Designing a nanobody against a C-type lysozyme inhibitor domain-containing protein

The target, a C-type lysozyme inhibitor domain-containing protein: MNRYKYAAALLGLAMLAGCAGKDYAESQQWNRWVCDSQAEVFWRYADPAHEKVDVRMGGSDVVHRLSLEPSGSGELYSDGTLSFHAKGEEGLVYRTANDDLLGRGCKAP

The starting nanobody, numbered sequentially along its chain: QVQLVESGGGLVQAGGSLRLSCAASGNISRLYEIGWYRQTPGSQRELVATIGNSNGNYAGNTNYVDSVKGRFTISGDNAKNTVYLQMSSLKPEDTAVYYCNLIQFVPKDFEEHDYWGQGTQVTVSS

Modelled complex:
């Protein structure tokens, strides 16, 4: 029985398994931002092109996947219910439909 | 333009109560937050409490600095366009000038406009 043939096959399968099926966001660490009101925002990029982000508010387990939208400056991400707007190292979070502010001045502590 | 006028400050004995008012006027966007800050001589202004917008009303999320939790309450009266800070169980260390702040954003532009009142003195005697 050839151990090198089995080792090569296992390495090949492991490499293929390592490359397939994993959601990009699940490999990312959460960024914890704290807003001037003390609200917490957790966010991470959901793709390598930074066209989507995952966002959740502190105290909630609900994760929103937001898509990049046109903006005058910075990056505006939204799903029609939650908006996360980042410019430089600062962010703004609000409910999209009624502009309810959830956090401002949000940044890494 | 937004104008903020504070009132309700004064001298009170320790353990007493005061209610501060912040009357807002002018063109206020729907994306805003109002807060109370305080400052003693030689220190930076410190956050005390905030209240956010909910459906164009002063009824959104509230937040407090730890030193005032359980003693101070922020609330709003949309009909009067006024935000209140109810201060109870006052301590000498609460002595400061209290400022009302409104910050608002233009949607989609990430441009903020920051407004301050002139301040009202609160003095808590021991």
């Amino acid at each position: 029985m050839n151990r090198y043939k089995y080792a090569a096959a296992l390495l090949g399968l492991a490499m293929l398994a390592g490359c397939a099926g994993k959601d990009y966001a699940e490999s990312q660490q959460w960024n914890r931002w704290v807003c001037d009101s003390q609200a917490e925002v957790f966010w991470r990029y959901a793709d390598p092109a930074h066209e989507k982000v995952d966002v959740r508010m502190g105290g909630s387990d609900v994760v929103h996947r937001l898509s990049l939208e046109p903006s005058g400056s910075g990056e505006l991400y939204s799903d029609g219910t939650l908006s996360f707007h980042a410019k430089g190292e600062e962010g703004l979070v609000y409910r999209t439909a009624n502009d309810d502010l959830l956090g401002r001045g949000c940044k890494a502590p | 333009q937004v104008q903020l006028v504070e009132s309700g400050g004064g001298l009170v004995q320790a353990g007493g109560s005061l209610r501060l008012s912040c009357a807002a006027s002018g063109n206020i966007s729907r994306l805003y937050e109002i807060g109370w800050y305080r400052q003693t001589p030689g220190s930076q202004r410190e956050l005390v409490a905030t209240i956010g917008n909910s459906n164009g009303n002063y009824a959104g999320n509230t937040n407090y600095v730890d030193s005032v939790k359980g003693r101070f309450t922020i609330s709003g009266d949309n009909a009067k366009n006024t935000v209140y800070l109810q201060m109870s169980s006052l301590k000498p260390e609460d002595t400061a000038v209290y400022y009302c702040n409104l910050i608002q954003f233009v949607p989609k532009d990430f441009e903020e406009h920051d407004y301050w009142g002139q301040g009202t003195q609160v003095t808590v005697s021991s």

All structures and effects on binding described here are computer predictions, with no laboratory measurement behind them.

1. What does phenylalanine in place of Leu31, in the binder's CDR1, do? It ranks far lower than the starting design, which remains the running best. Leu31 nestles against the target's Tyr94, Asp99 and Leu101, whereas the variant has no reliable pose. A rigid ring is probably too bulky for this spot.

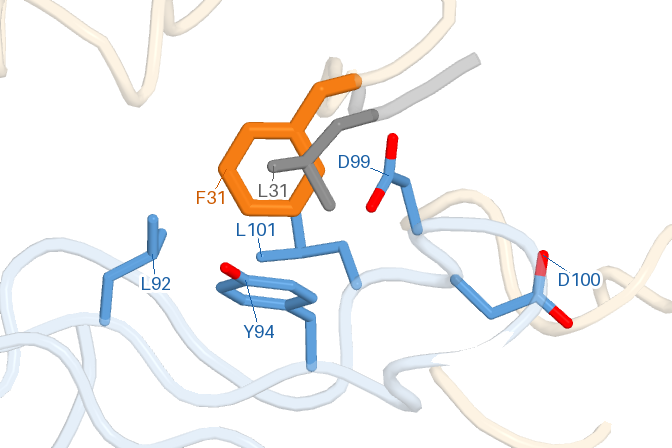
Phenylalanine in place of Leu31 near the target's Tyr94, Asp99 and Leu101, with the old side chain gray, the new one orange and target residues blue. Dashes in these pictures mark polar contacts in a single prediction; the text counts only contacts that most of the models share.

2. How does CDR3 take asparagine in place of Asp109 and proline in place of Phe110? The pair comes out far behind in the prediction and is dropped. Asp109's backbone hydrogen-bonds to the target's Ser73, and Phe110 lies across the target's His85, Lys87, Glu90, Gly91 and Leu92. The variant cannot be placed with confidence. Losing that broad aromatic contact is a plausible cause, though the swaps are not separated.

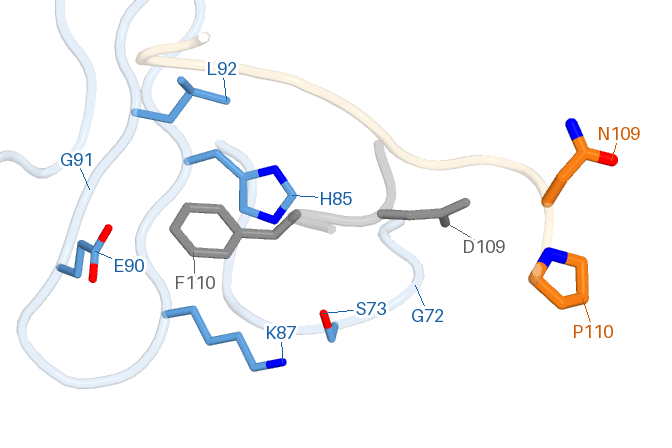
Asn109 and Pro110 laid onto the earlier pose, near the target's Ser73, His85 and Leu92.

3. What about tyrosine in place of Phe105 and isoleucine in place of Lys108, both in CDR3? This variant ranks lower and is set aside. Phe105 rests on the target's Leu92 and Arg104, while Lys108 touches the target's Leu76 and bonds backbone to backbone with its Gly72. The new pose is uncertain, and either the added hydroxyl or the branched isoleucine could be responsible.

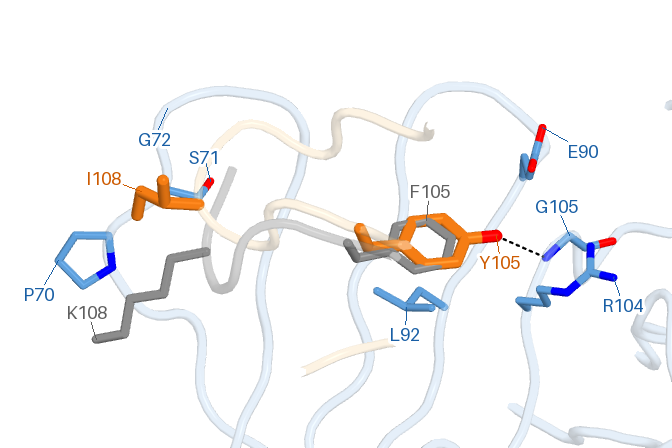
Tyr105 and Ile108 with the target's Gly72, Leu92 and Arg104.

4. How does serine in place of Glu33, in CDR1, fare? It comes out behind in the prediction, so glutamate stays. Glu33 leans on the target's Leu101 and forms a salt bridge with its Arg104. Serine has neither the reach nor the charge for this, which may be why no dependable pose emerges.

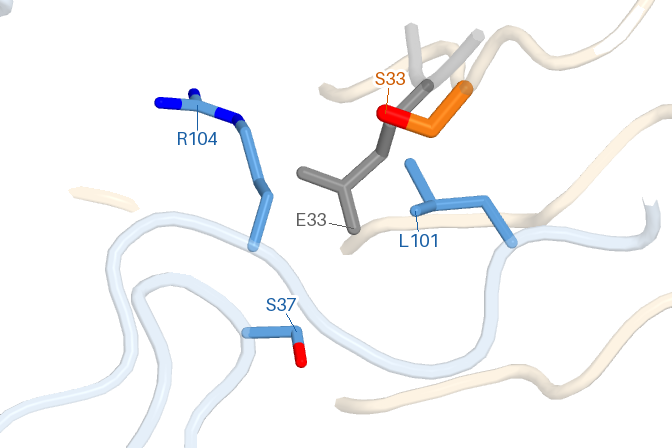
Serine in place of Glu33, with the target's Leu101 and Arg104.

5. What follows from aspartate in place of both Ile103 and Phe110 in CDR3? The design ranks far lower and is discarded. Ile103 packs against the target's Arg104 and Phe110 covers the patch around the target's Leu92, but the variant's pose is unresolved. Both swaps trade hydrophobic surface for charge, and Asp110 might also repel the target's Glu90.

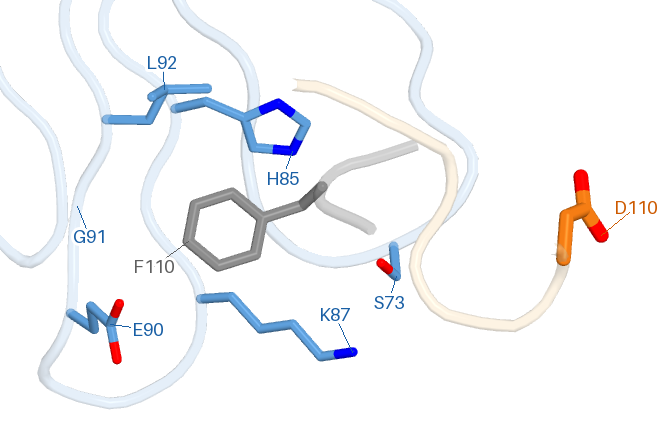
Asp110 laid onto the earlier pose, near the target's His85, Glu90 and Leu92.

6. Where does leucine in place of Glu33, with asparagine in place of Ser54 in CDR2, leave the design? It is far behind in the prediction, and neither swap is kept. No trustworthy pose results. Ser54 only grazes the target's Asp100, so suspicion falls mainly on leucine, which cannot form the salt bridge to the target's Arg104.

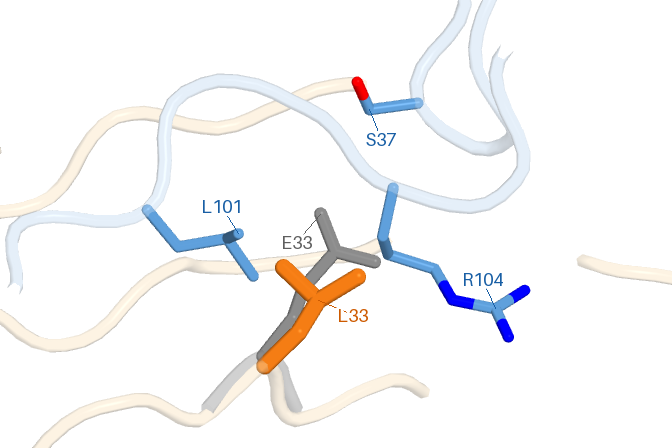
Leucine in place of Glu33, with the target's Leu101 and Arg104.

7. What is the effect of serine in place of Asn55 in CDR2? It ranks about level with the running best, which stands. Asn55's backbone hydrogen-bonds to the target's Asp100, whereas Ser55 bonds to the target's Asn98. One polar contact seems to make up for the other.

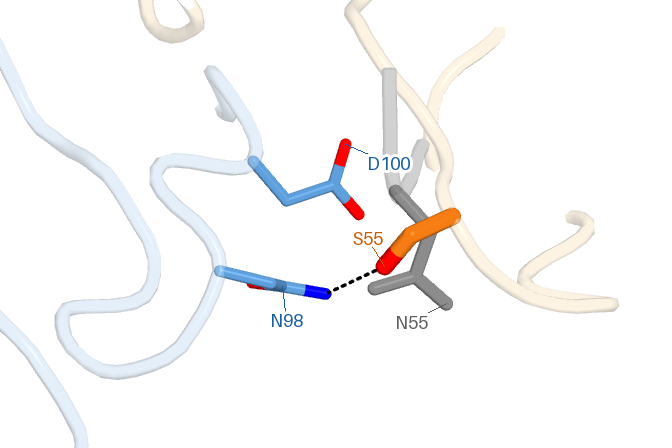
Serine in place of Asn55, with the target's Asn98 and Asp100.

8. How do threonine in place of Asn55 and proline in place of Phe105 do together? They rank lower and go no further. Asn55's bond to the target's Asp100 and Phe105's packing on the target's Leu92 and Arg104 give way to an uncertain pose. Proline removes a ring's broad surface and constrains CDR3, making it the likelier cause, although threonine is not tested alone.

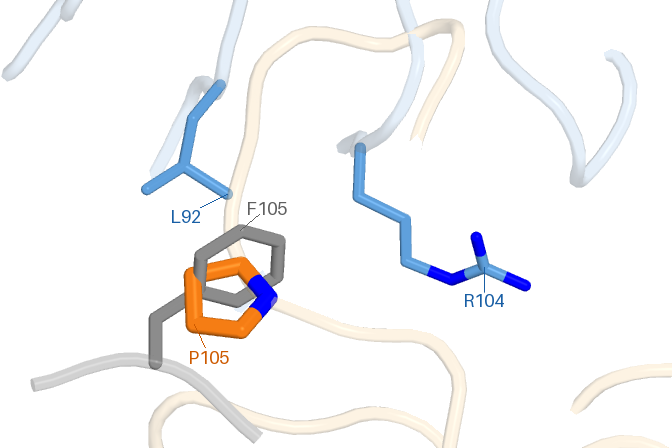
Pro105 laid onto the earlier pose, beside the target's Leu92 and Arg104.

9. What happens with aspartate in place of Glu33 and phenylalanine in place of Ser54? The variant comes out behind in the prediction, leaving the starting design as the running best. It has no convincing pose. Aspartate keeps the charge but may be too short to engage the target's Arg104, and phenylalanine could crowd the target's Asp100.

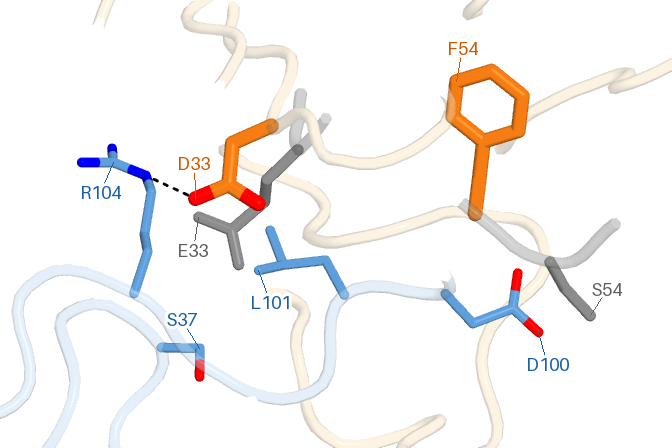
Asp33 and Phe54 with the target's Asp100, Leu101 and Arg104.

10. What comes of tyrosine in place of Arg30 in CDR1 and alanine in place of Asp109? The ranking hardly moves, and the pair is not adopted. Arg30 only brushes the target's Asn98 and Asp99, whereas Tyr30 packs on Asp99. Ala109 loses the backbone bond to the target's Ser73 and just skims that region. The changes may cancel, or neither may matter much.

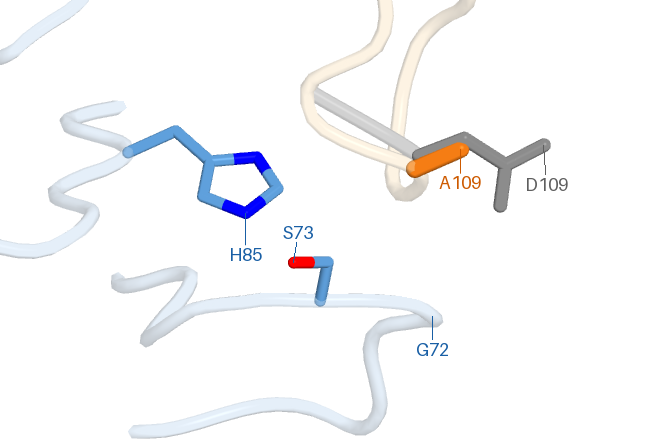
Alanine in place of Asp109, with the target's Gly72, Ser73 and His85.

11. How does CDR3 respond to glutamate in place of Gln104 and arginine in place of Lys108? The result is roughly a tie, so the running best is unchanged. Binder position 104 has no lasting target contact either way. Arg108 keeps lysine's contacts, adding a salt bridge to the target's Glu69 and a hydrogen bond to the backbone of its Pro70. Asp109 also bonds to the backbone of the target's Gly72. These additions do not explain the flat outcome, though exposed polar contacts often gain little over contact with water.

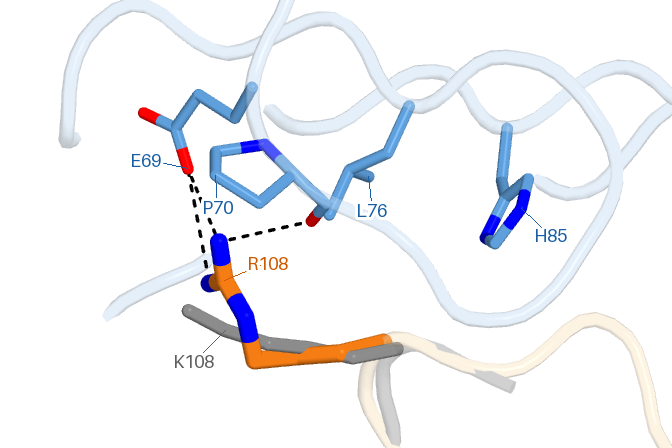
Arginine in place of Lys108, with the target's Glu69, Pro70 and Leu76.

12. What do phenylalanine in place of Tyr32, in CDR1, and glycine in place of Lys108 bring? The pair ranks higher and becomes the running best. Either ring at position 32 only just reaches the target's Leu101. Gly108 gives up the contacts with the target's Gly72 and Leu76 and hydrogen-bonds through its backbone to the target's Tyr94, while Asp109 lets go of the target's Ser73. Glycine's flexibility may let CDR3 settle differently, but neither swap is tested alone.

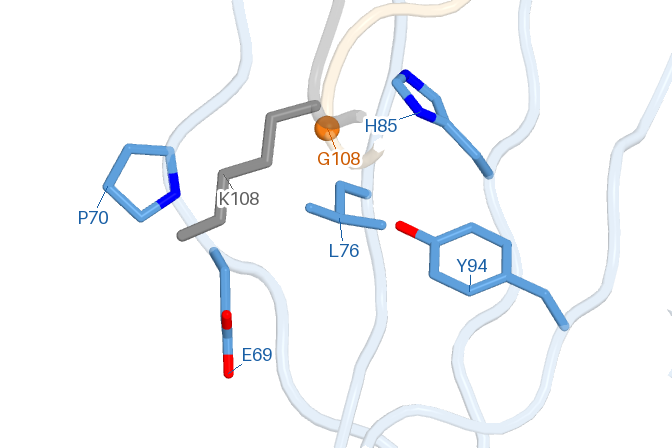
Glycine in place of Lys108, with the target's Leu76, His85 and Tyr94.

13. What does tryptophan in place of Phe110 do? It comes out far behind in the prediction, so phenylalanine stays. Both rings touch the target's His85, Ala86, Lys87, Glu90, Gly91 and Leu92, so the contacts do not account for the drop. The larger ring may simply fit this patch less well.

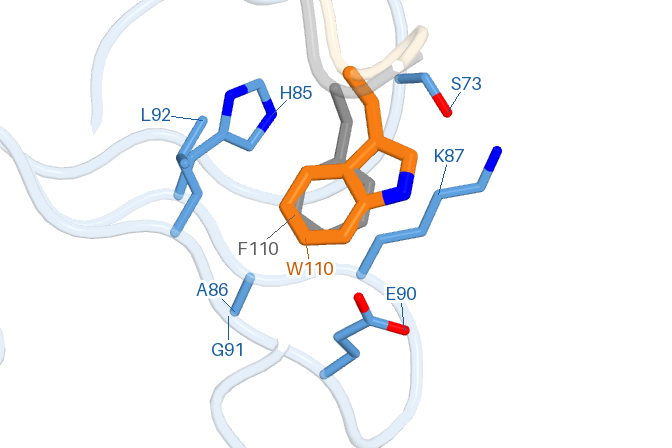
Tryptophan in place of Phe110, with the target's His85, Lys87, Glu90 and Leu92.

14. How does serine in place of Gly52, in CDR2, turn out? It comes out ahead in the prediction and is carried forward. Glycine makes no steady contact, whereas Ser52 packs against the target's Leu101 and hydrogen-bonds to its backbone. A small polar side chain appears to fill a gap beside this target strand.

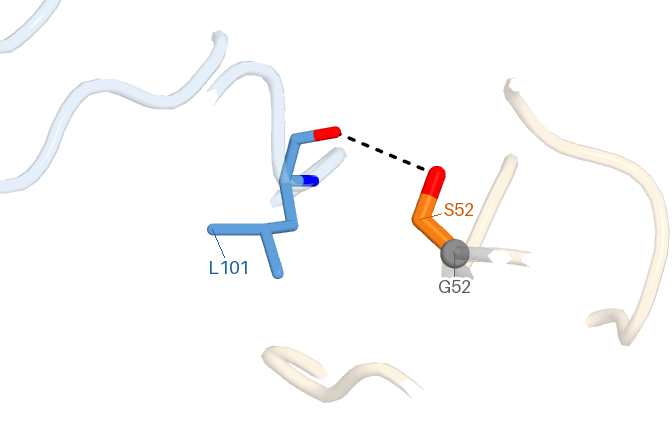
Serine in place of Gly52, with the target's Leu101.

15. And valine in place of Ile103? It ranks about the same and is not kept. Both side chains pack on the target's Arg104, and the binder's Asn53 picks up a bond to the backbone of the target's Leu101. Isoleucine's extra carbon seems to matter little.

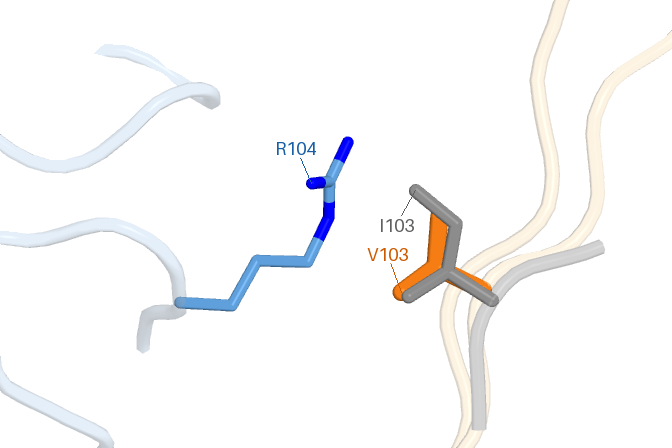
Valine in place of Ile103, with the target's Arg104.

16. What do serine in place of Asn53 and methionine in place of Asn55 do to CDR2? The design ranks higher and takes over as the running best. Ser53 retains the hydrogen bond to the backbone of the target's Asp99 and adds a backbone-to-backbone bond with its Leu101. Met55 keeps the backbone bond to the target's Asp100, and both packs on the target's Asn98 and pairs with its backbone. Nearby, Ser54 gains a bond to the target's Asp100, Arg30 trades a bond to the target's Asn98 for packing on its Asp99, and Pro107 shifts from the target's Asp99 to Tyr94. CDR2 probably sits more snugly along the strand, with the credit undivided between the swaps.

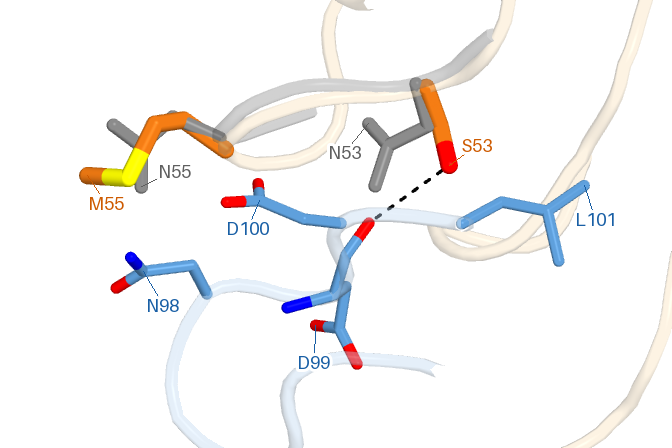
Ser53 and Met55 with the target's Asn98, Asp99, Asp100 and Leu101.

17. How do valine in place of Ile103 and tryptophan in place of Phe110 fare together? They rank lower, and the running best holds. Val103 still packs on the target's Arg104 and the binder's Thr50 gains contact with the target's Ser37, but Trp110 loses the target's Leu92. The earlier single swaps point to tryptophan as the cause.

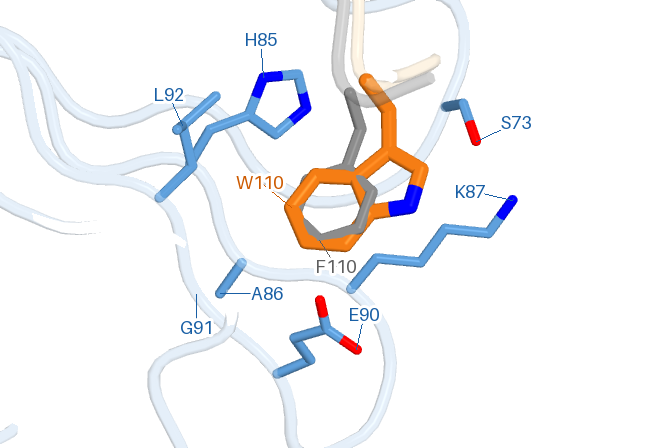
Tryptophan in place of Phe110, with the target's His85, Glu90 and Leu92.

The best design overall comes from trial 16 and carries Phe32, Ser52, Ser53, Met55 and Gly108. It ranks far higher than the start, with a confidently predicted interface.

Its sequence: QVQLVESGGGLVQAGGSLRLSCAASGNISRLFEIGWYRQTPGSQRELVATISSSMGNYAGNTNYVDSVKGRFTISGDNAKNTVYLQMSSLKPEDTAVYYCNLIQFVPGDFEEHDYWGQGTQVTVSS

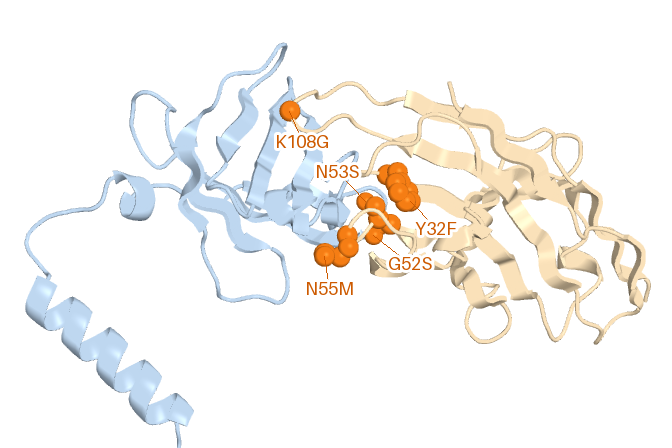
The final complex, with the target pale blue, the binder pale orange and side chains that differ from the start as orange spheres.

On this target, the predictions favor closely fitted hydrophobic side chains: Leu31 against the target's Tyr94, Asp99 and Leu101, Phe105 against its Leu92 and Arg104, and Phe110 across its strands around His85 and Leu92. The target's Arg104 suits a salt bridge from Glu33, with isoleucine or valine at binder position 103 alongside. They also favor hydrogen bonds along the target's Asn98 to Leu101, made by small serines at binder positions 52 to 54 and the backbone of Met55, and a flexible Gly108, introduced with Phe32, whose backbone reaches the target's Tyr94.

The predictions argue against a ring at binder position 31, a shorter or uncharged residue at 33, and replacing either Phe105 or Phe110, though the evidence at 105 comes only from paired swaps. Extra polar contacts around the target's Glu69 and Pro70 bring no predicted gain.